Interviewer: The target is the NlpC/P60 domain-containing protein from Bacteria, and the binder is a minibinder of 86 residues.
Target sequence: MNQAKIYILLWFMVCMSFSCAGHKKAPFDQHIPPEQTRDSQDSLKSNQRKIIAQYAISSLGLPYHWGGNSPETGLDCSGLVVYTHQMADIIVPRTAGAQYENGRIITMQNLQIADLVFFKDMKGNKNYHVGIYMGDGRFIHAPGKGRIITYEFLNTPYFLNRYIGSRSYL
Starting binder sequence: MSELEREFTIHASSVRYFLYDHEEEFGEDYEPYMAIIEEALKEGPPMVEEVKELLEEMMKNHPQFREELQKMYEAVLKVLKMYNAQ

Folding the sequences together gives this model.
């Protein structure tokens, strides 16, 4: 009753919720963000990459925890990705395999900060392993039980020989 | 980070991960070897001789790994040359 009248008033004001200001259609049109330049879109993604990197750095030294996806409960390799991306308002799948299969393909030459690097066959583990690229040939990952979240170099022979590809969710 | 620090860290980290992968096969040697490489990664390039000597000991005591350890050893020798050249 009163809520319906409030909703109608917000609709008449069109911009009161600010969900689709200046557009006649629904608050968010299926149109690609209208009139924004490529530079504005690149700045938004650059901010998200910075957020992901900052939370990855803040996780350094935390213990690995199988099935963990928060600093309080601990983090596994894909849980670190879920956690850091959630802070940037990006939803990614829970498992490293799903993160590999569903992310946008990035070549090693085109890696940017916050892109994901994937590996197989680490310590008898036939499943996927994932890290967060940090630039300058480095990534952060949760390496396994009994170890802590740390930096590694991608061109370390151990990792380079196990590398299977990179993905982006940006 | 200097080129020397980068090269040292890359190759010392390879030794660390080799130990992780083969913990059971190293048996009683695992903890002493891991302690050396963890100290080396903490202290940096001044410990390059200690990493070289660790790899010599690993090849002596664990000859089943000689081929892969030899590759790591040769990489560490290059880092040692870089260290001595500065």
């Amino acid at each position: 009753m009163n809520q319906a009248k409030i909703y109608i008033l917000l609709w008449f004001m069109v911009c009161m919720s600010f969900s689709c200001a200046g557009h006649k259609k629904a608050p968010f049109d299926q149109h690609i963000p209208p009139e924004q330049t490529r530079d504005s879109q690149d700045s938004l993604k650059s901010n998200q990459r910075k957020i992901i990197a900052q939370y990855a750095i803040s996780s350094l030294g935390l213990p690995y925890h199988w099935g963990g996806n928060s600093p309080e409960t601990g983090l596994d390799c894909s849980g670190l990705v879920v956690y850091t991306h959630q802070m940037a308002d990006i939803i990614v799948p829970r498992t490293a395999g799903a993160q590999y299969e569903n992310g946008r393909i990035i070549t090693m030459q085109n890696l940017q900060i916050a892109d994901l690097v994937f590996f197989k066959d680490m310590k008898g583990n036939k499943n996927y392993h994932v890290g967060i690229y940090m630039g300058d040939g480095r990534f952060i990952h949760a390496p396994g039980k009994g170890r802590i979240i740390t930096y590694e170099f991608l061109n370390t022979p151990y990792f380079l020989n196990r590398y299977i590809g990179s993905r982006s969710y940006l | 980070m200097s080129e020397l620090e980068r090269e040292f860290t890359i190759h010392a980290s390879s030794v660390r991960y080799f130990l992780y992968d083969h913990e059971e096969e190293f048996g009683e040697d695992y903890e002493p070897y891991m302690a050396i490489i963890e100290e080396a990664l903490k202290e940096g390039p001044p410990m390059v001789e200690e990493v070289k000597e660790l790899l010599e000991e690993m090849m002596k005591n664990h000859p089943q790994f000689r081929e892969e350890l030899q590759k790591m050893y040769e990489a560490v020798l290059k880092v040692l040359k870089m260290y001595n050249a500065q």
Every structure and every binding effect discussed here is a computed estimate, and none has been tested in the laboratory. The first change is Y17F. What does Tyr17 do, and what would you expect the change to do to the strength of binding, if anything?

Designer: Tyr17 is on the binder's first helix. It hydrogen-bonds to the target's His141 and Glu152, and lies against Pro143, Glu152, Tyr158 and Phe159. The change probably weakens binding, according to the prediction, so the starting design remains the running best. The model gives no trustworthy placement for Phe17. Phenylalanine keeps the aromatic ring but lacks the hydroxyl, so the lost hydrogen bonds are a likely reason.

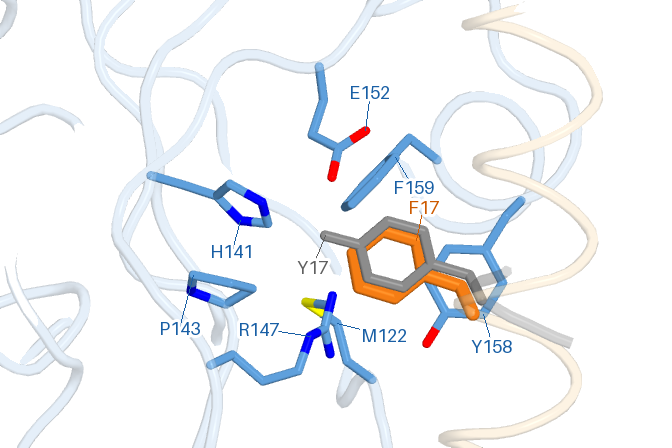
Close-up of Y17F, with the old side chain in gray, the new one in orange and target residues, including His141, Glu152, Tyr158 and Phe159, in blue. Throughout, dashed lines are the polar contacts of just the one model drawn; the description keeps to bonds found in a majority of the models.

Interviewer: Next, a double change to the starting design: Y17E with Y20K. How does the pair alter the way the binder is predicted to recognise the target?

Designer: Tyr17 has the contacts I just described. Tyr20, about one turn further along the helix, lies against the target's Lys123 and Arg147, and its backbone hydrogen-bonds to Lys123. With both replaced, recognition is predicted to worsen, and the starting design stays in place. Neither new side chain is placed reliably. Charge may be the problem: Glu17 would sit near the target's Glu152, and Lys20 near Lys123 and Arg147, like facing like. The two changes came together, so the blame can't be divided.

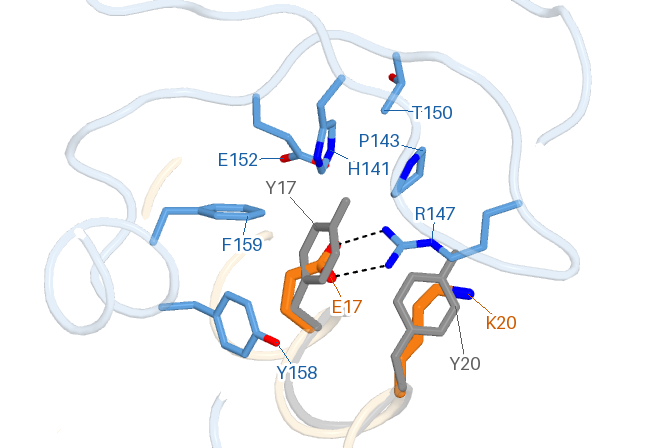
Close-up of Y17E and Y20K, with target residues including His141, Glu152, Arg147 and Tyr158.

Interviewer: Now E50R, on the third helix. Is this variant predicted to lose affinity for the target?

Designer: Glu50 has no steady contact with the target. As for the outcome, no: affinity is predicted to be about the same, and the starting design is kept. Arg50 makes no steady contact either. The model does lose a few contacts elsewhere, namely Tyr17 against Pro143 and Asp21 with Lys123, but the prediction hardly moves. Reversing a charge this far from the interface seems to matter little.

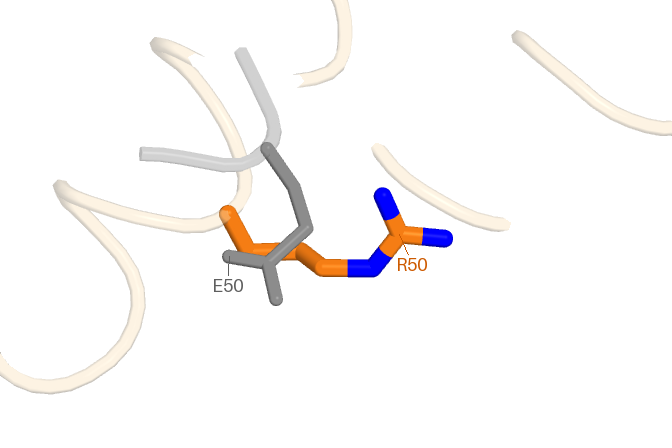
Close-up of E50R, where no target residue is close enough to be drawn.

Interviewer: Back to position 17, this time with Y17Q. Is it predicted to bind more strongly than the running best?

Designer: The residue being replaced is again the tyrosine that bonds to His141 and Glu152 and lies against Pro143, Tyr158 and Phe159. No, binding is predicted to weaken, and the running best is unchanged. Gln17 has no dependable position in the model. Glutamine is polar and can hydrogen-bond, but it has no aromatic ring, so polarity alone is probably not enough here.

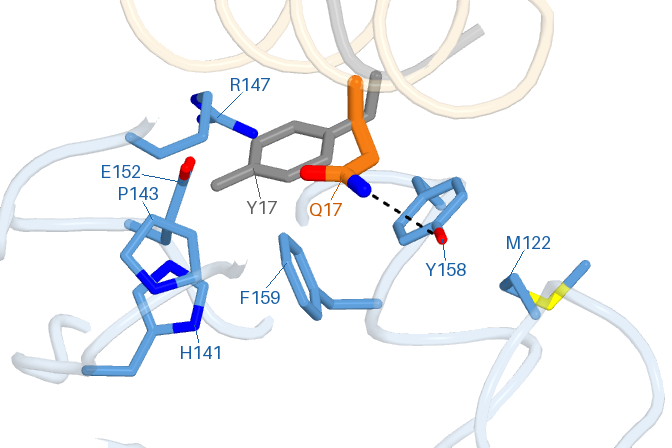
Close-up of Y17Q, with target residues including His141, Glu152, Tyr158 and Phe159.

Interviewer: And if we introduced Y17A, should we expect the binder to improve?

Designer: This change cuts the same tyrosine back to a single methyl group. No, the prediction is a decline, and the starting design is still the one to build on. Ala17 isn't placed with any confidence. Alanine can offer neither the ring nor the hydroxyl, so losing both is the simplest explanation.

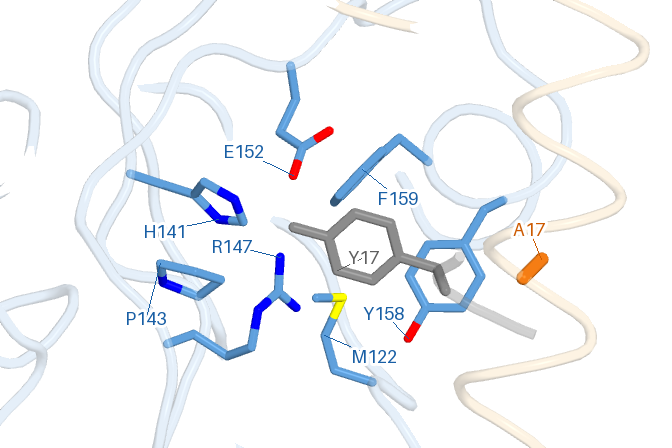
Close-up of Y17A, with target residues including His141, Pro143, Glu152, Tyr158 and Phe159.

Interviewer: The next variant is V48I, on helix 3. What would you expect it to do to the strength of binding?

Designer: Val48 has no steady contact with the target. Probably nothing happens: the predicted binding is about level with the running best, which stays as it was. Ile48 doesn't reach the target either, and the only loss is some of Asp21's contact with Lys123. The change adds one carbon to a greasy side chain away from the interface, so a flat result is unsurprising.

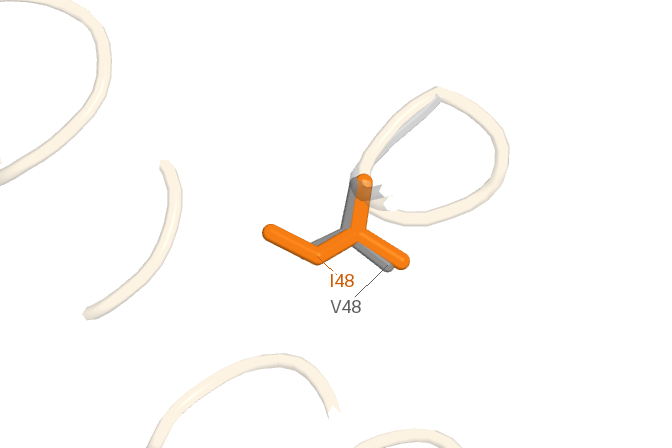
Close-up of V48I, with the old binder laid onto the new pose and no target residue close enough to be drawn.

Interviewer: Position 20 comes up alone now, as Y20I. How does that alter the predicted recognition of the target?

Designer: Tyr20 lies against Lys123 and Arg147, two positively charged residues in the target's loops, and its backbone bonds to Lys123. Recognition is predicted to be essentially unchanged, and the starting design is retained. The model is unsure where Ile20 goes, so the contacts don't explain why the swap is tolerated. It may be that this tyrosine contributes less than Tyr17 does.

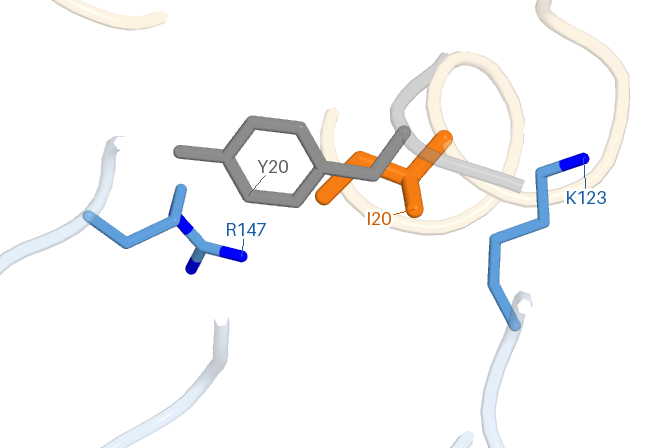
Close-up of Y20I, with the target's Lys123 and Arg147.

Interviewer: Another pair on the first helix: S14I with D21G. Is this variant predicted to lose affinity?

Designer: Ser14 only grazes Thr156, Pro157 and Tyr158. Asp21 is far busier: its side chain hydrogen-bonds to Tyr158 and to the backbone of Lys123, and forms a salt bridge with Arg162. Yes, affinity is predicted to be lost, and the variant is set aside. Neither new residue has a reliable placement. Glycine has no side chain to replace aspartate's charge, which is a plausible cause, but S14I may share the blame.

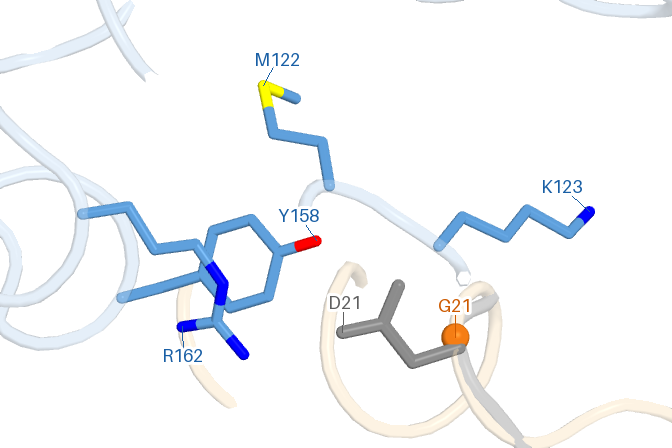
Close-up of D21G, with the variant laid onto the earlier design's pose and the target's Met122, Lys123, Tyr158 and Arg162 drawn.

Interviewer: Next is R16K. Does the model expect it to bind more strongly than the running best?

Designer: Arg16, on helix 1, forms a salt bridge with Glu152 on a target strand. Yes, much stronger binding is predicted, and the variant with Lys16 becomes the running best. The salt bridge to Glu152 is kept, as the positive charge would suggest. Elsewhere Ile10 now reaches Pro157 and Ser14 hydrogen-bonds to the backbone of Tyr158, while Glu23 loses its salt bridge with Lys123. Those gains may help, but they don't clearly account for so large a step.

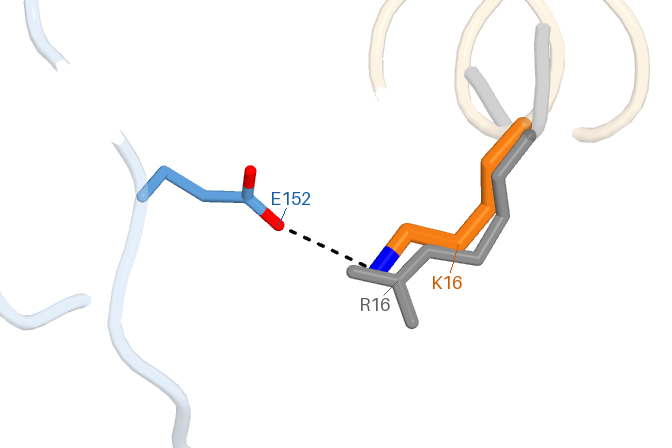
Close-up of R16K, with the target's Glu152.

Interviewer: Building on that, K16A with Y20F. Should we expect the binder to improve?

Designer: Lys16 holds the salt bridge to Glu152, and Tyr20 now rests on Arg147 alone. No, a steep decline is predicted, and the Lys16 design remains the running best. Ala16 makes no steady contact. Phe20 actually touches more, meeting Lys123, Gly144 and Arg147, and Glu23 regains its salt bridge with Lys123. Contacts from Ile10, His11 and Ser14 disappear, though. Losing the charge opposite Glu152 is a likely contributor, but the pair was tried only together.

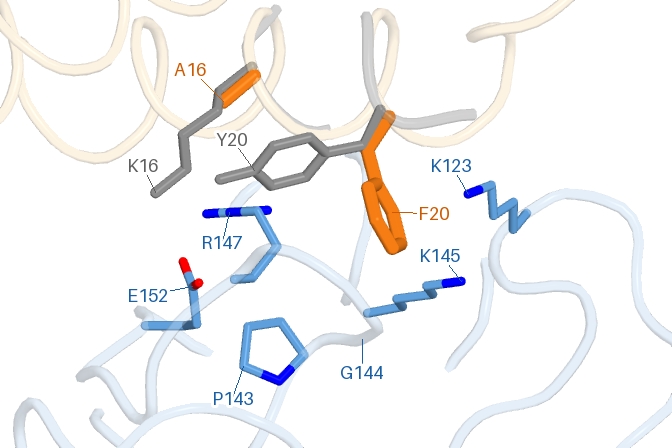
Close-up of K16A and Y20F, with target residues including Lys123, Gly144, Arg147 and Glu152.

Interviewer: Y20L, then. What would you expect it to do to the strength of binding?

Designer: The tyrosine it replaces rests on Arg147. The change probably weakens binding, by the model's estimate, and the running best stands. Yet Leu20 still rests on Arg147, so the listed contacts don't explain the drop. Leucine does lack the aromatic ring and the hydroxyl, but isoleucine lacks them too and came out level in the starting design, so I wouldn't press that point.

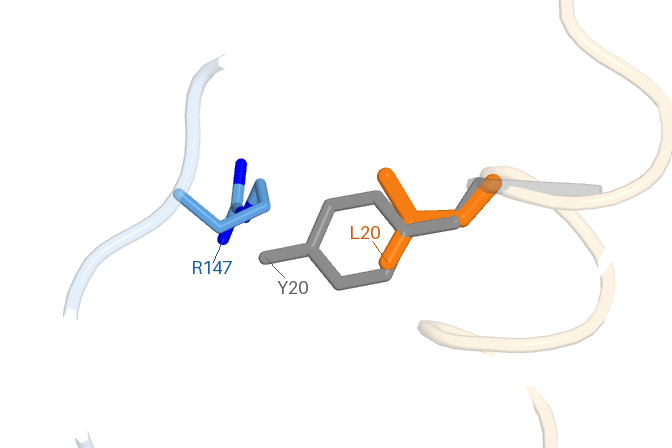
Close-up of Y20L, with the target's Arg147.

Interviewer: What about A85E, close to the end of the chain on helix 4? How does it alter the predicted recognition?

Designer: Ala85 has no steady contact with the target. Recognition is predicted to stay about the same, and the running best is not replaced. Glu85 doesn't make steady contact either, although Ser14 now touches Pro157. A new negative charge at this distance seems to have little influence.

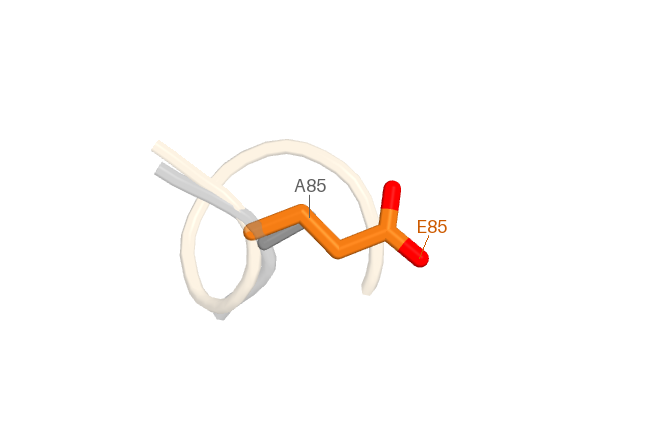
Close-up of A85E, where no target residue is close enough to be drawn.

Interviewer: Y17F returns, now in the Lys16 design. Is the variant predicted to lose affinity in this setting?

Designer: In this design Tyr17 touches Met122 as well as Pro143, Tyr158 and Phe159, and still hydrogen-bonds to His141 and Glu152. Yes, a large loss of affinity is predicted, and the running best is kept. Phe17 again has no trustworthy placement. The missing hydroxyl remains the likeliest reason, since it is the only thing the change removes.

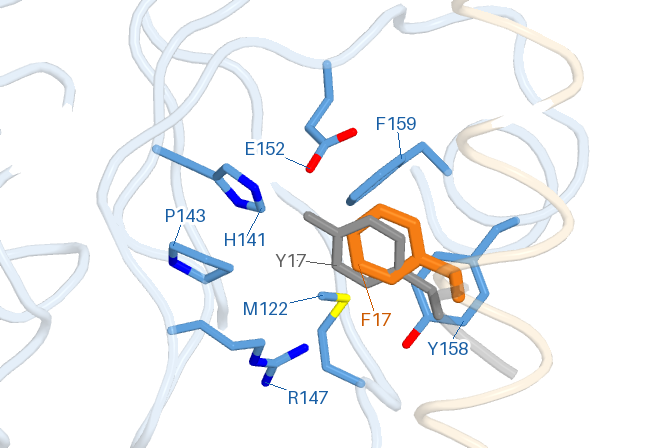
Close-up of Y17F in the Lys16 design, with target residues including Met122, His141, Glu152, Tyr158 and Phe159.

Interviewer: Now I10L, one greasy side chain for another. Is it predicted to bind more strongly than the running best?

Designer: Ile10 is on helix 1, lying against Phe153, Asn155, Thr156 and Pro157 of the target. No, binding is predicted to weaken greatly, and the change is not carried forward. The model can't place Leu10 with confidence. The two side chains have the same number of atoms and similar polarity, and differ only in where they branch, so a close fit of shape may matter here.

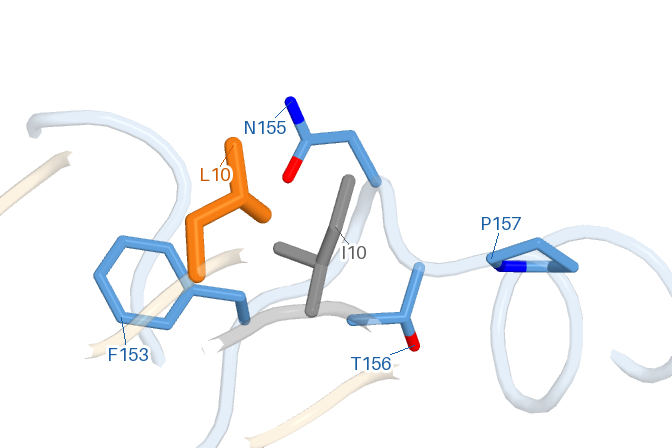
Close-up of I10L, with the target's Phe153, Asn155, Thr156 and Pro157.

Interviewer: Now S14D together with N84E. If we introduced both, should we expect the binder to improve?

Designer: Ser14 hydrogen-bonds to the backbone of Tyr158, while Asn84, on helix 4, has no steady contact. Yes, improvement is predicted, and this double variant becomes the running best. Asp14 keeps the bond to Tyr158's backbone and also lies against Thr156 and Pro157. Arg6 gains a hydrogen bond to the backbone of Asp136, while Ile10 and His11 lose some contacts. Glu84 still touches nothing steadily. Asp14's added contacts are the visible candidate, but N84E can't be ruled out.

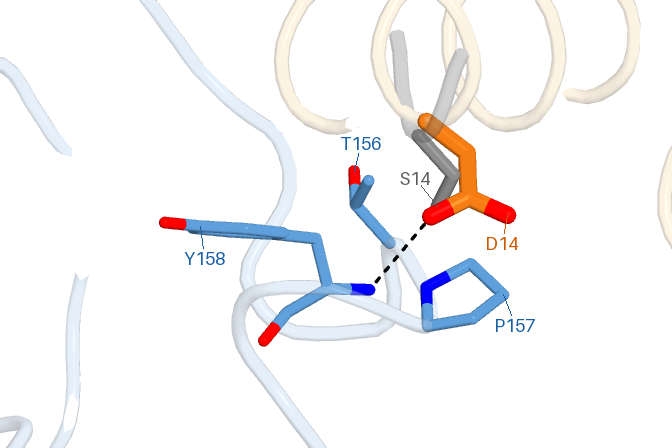
Close-up of S14D, with the target's Thr156, Pro157 and Tyr158.

Interviewer: With those two in place, K16R puts arginine back at position 16. What would you expect it to do to the strength of binding?

Designer: Lys16 has the salt bridge to Glu152. The change probably strengthens binding, again as a prediction, and the Arg16 version becomes the running best. Arginine makes the same salt bridge, and Tyr17 no longer lies against His141 or Pro143, though it still hydrogen-bonds to His141. The contacts don't explain the gain. Lysine was favored over arginine earlier, so the preference seems to depend on the rest of the design.

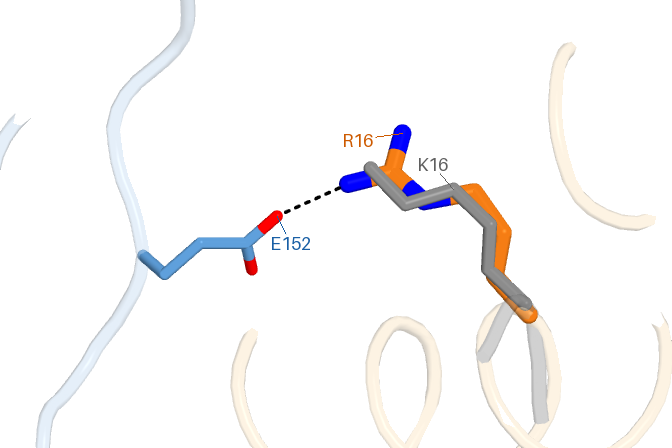
Close-up of K16R, with the target's Glu152.

Interviewer: Y17F once more, in this new background. How does it alter the predicted recognition?

Designer: Here Tyr17 hydrogen-bonds to His141 and Glu152 and lies against Glu152, Tyr158 and Phe159. Recognition is predicted to worsen, and the running best keeps its tyrosine. This time Phe17 is placed, and it touches Met122, Pro143, Glu152, Tyr158 and Phe159. So the ring finds plenty of contact, but both hydrogen bonds are gone, which points to the hydroxyl as the part that is missed.

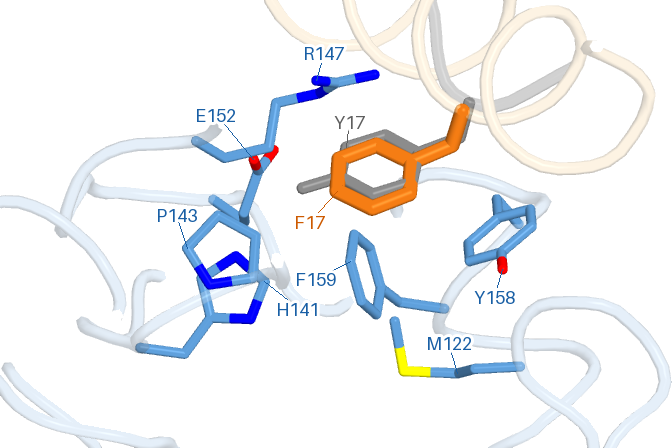
Close-up of Y17F in the Arg16 design, with target residues including Met122, His141, Pro143, Glu152, Tyr158 and Phe159.

Interviewer: And D21S: is this variant predicted to lose affinity?

Designer: Asp21 still bonds to Tyr158 and to the backbone of Lys123, with its salt bridge to Arg162. Yes, a large loss of affinity is predicted, and the running best stays as it was. Ser21 isn't placed reliably. Serine is polar but uncharged, so it can't form a salt bridge with Arg162, and that is the likely cost.

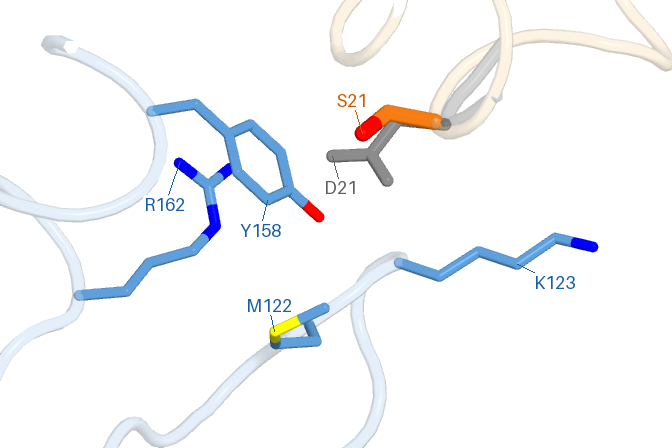
Close-up of D21S, with the variant laid onto the earlier design's pose and the target's Met122, Lys123, Tyr158 and Arg162 drawn.

Interviewer: So which design finishes as the best?

Designer: The one with Asp14, Arg16 and Glu84. Since position 16 is arginine again, it differs from the start only by S14D and N84E, and its binding is predicted to be far stronger.
Final binder sequence: MSELEREFTIHASDVRYFLYDHEEEFGEDYEPYMAIIEEALKEGPPMVEEVKELLEEMMKNHPQFREELQKMYEAVLKVLKMYEAQ

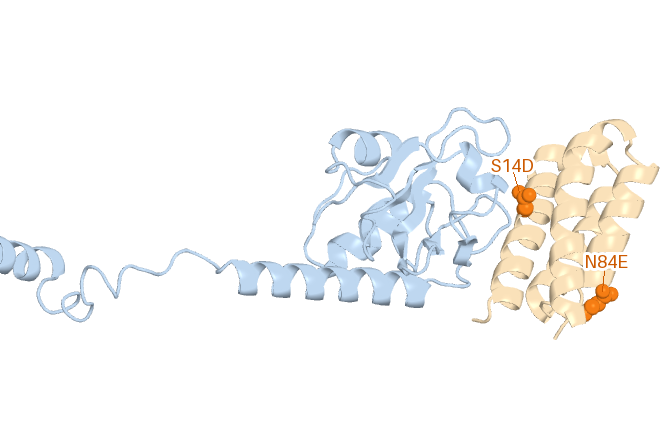
The whole final complex, with the target in pale blue, the binder in pale orange and the side chains that differ from the start as orange spheres.

Interviewer: What, then, does this target want from a binder?

Designer: The predictions favor a first helix that carries nearly the whole interface. Position 17 wants tyrosine, ring and hydroxyl together: phenylalanine, glutamine and alanine are all predicted to be worse, as is glutamate in a pair. Position 21 wants aspartate, whose negative charge suits Arg162. Serine there is predicted to cost a lot, and glycine also fared badly, though alongside S14I.

Position 16 wants a positive charge facing Glu152. Lysine and arginine both serve, and which is predicted to be better depends on the background. Alanine looks poor, though it was tried only with Y20F. Position 10 favors isoleucine over leucine against Phe153. At position 14, aspartate looks promising beside Thr156, Pro157 and Tyr158, but it arrived with N84E, so its own share is unknown.

Position 20 is less clear. Isoleucine is tolerated in the starting design, leucine is predicted to be worse in the Lys16 design, and phenylalanine and lysine were tried only in losing pairs. Arg6, which pairs with Asp136, and Ser13, which bonds to Glu152, were never varied, so keeping them is simply prudent.

What to avoid, on these predictions, is removing the hydroxyl at 17 or the charge at 21, and probably the charge at 16 as well. Single changes far from the interface, at 48, 50 and 85, are predicted to make little difference.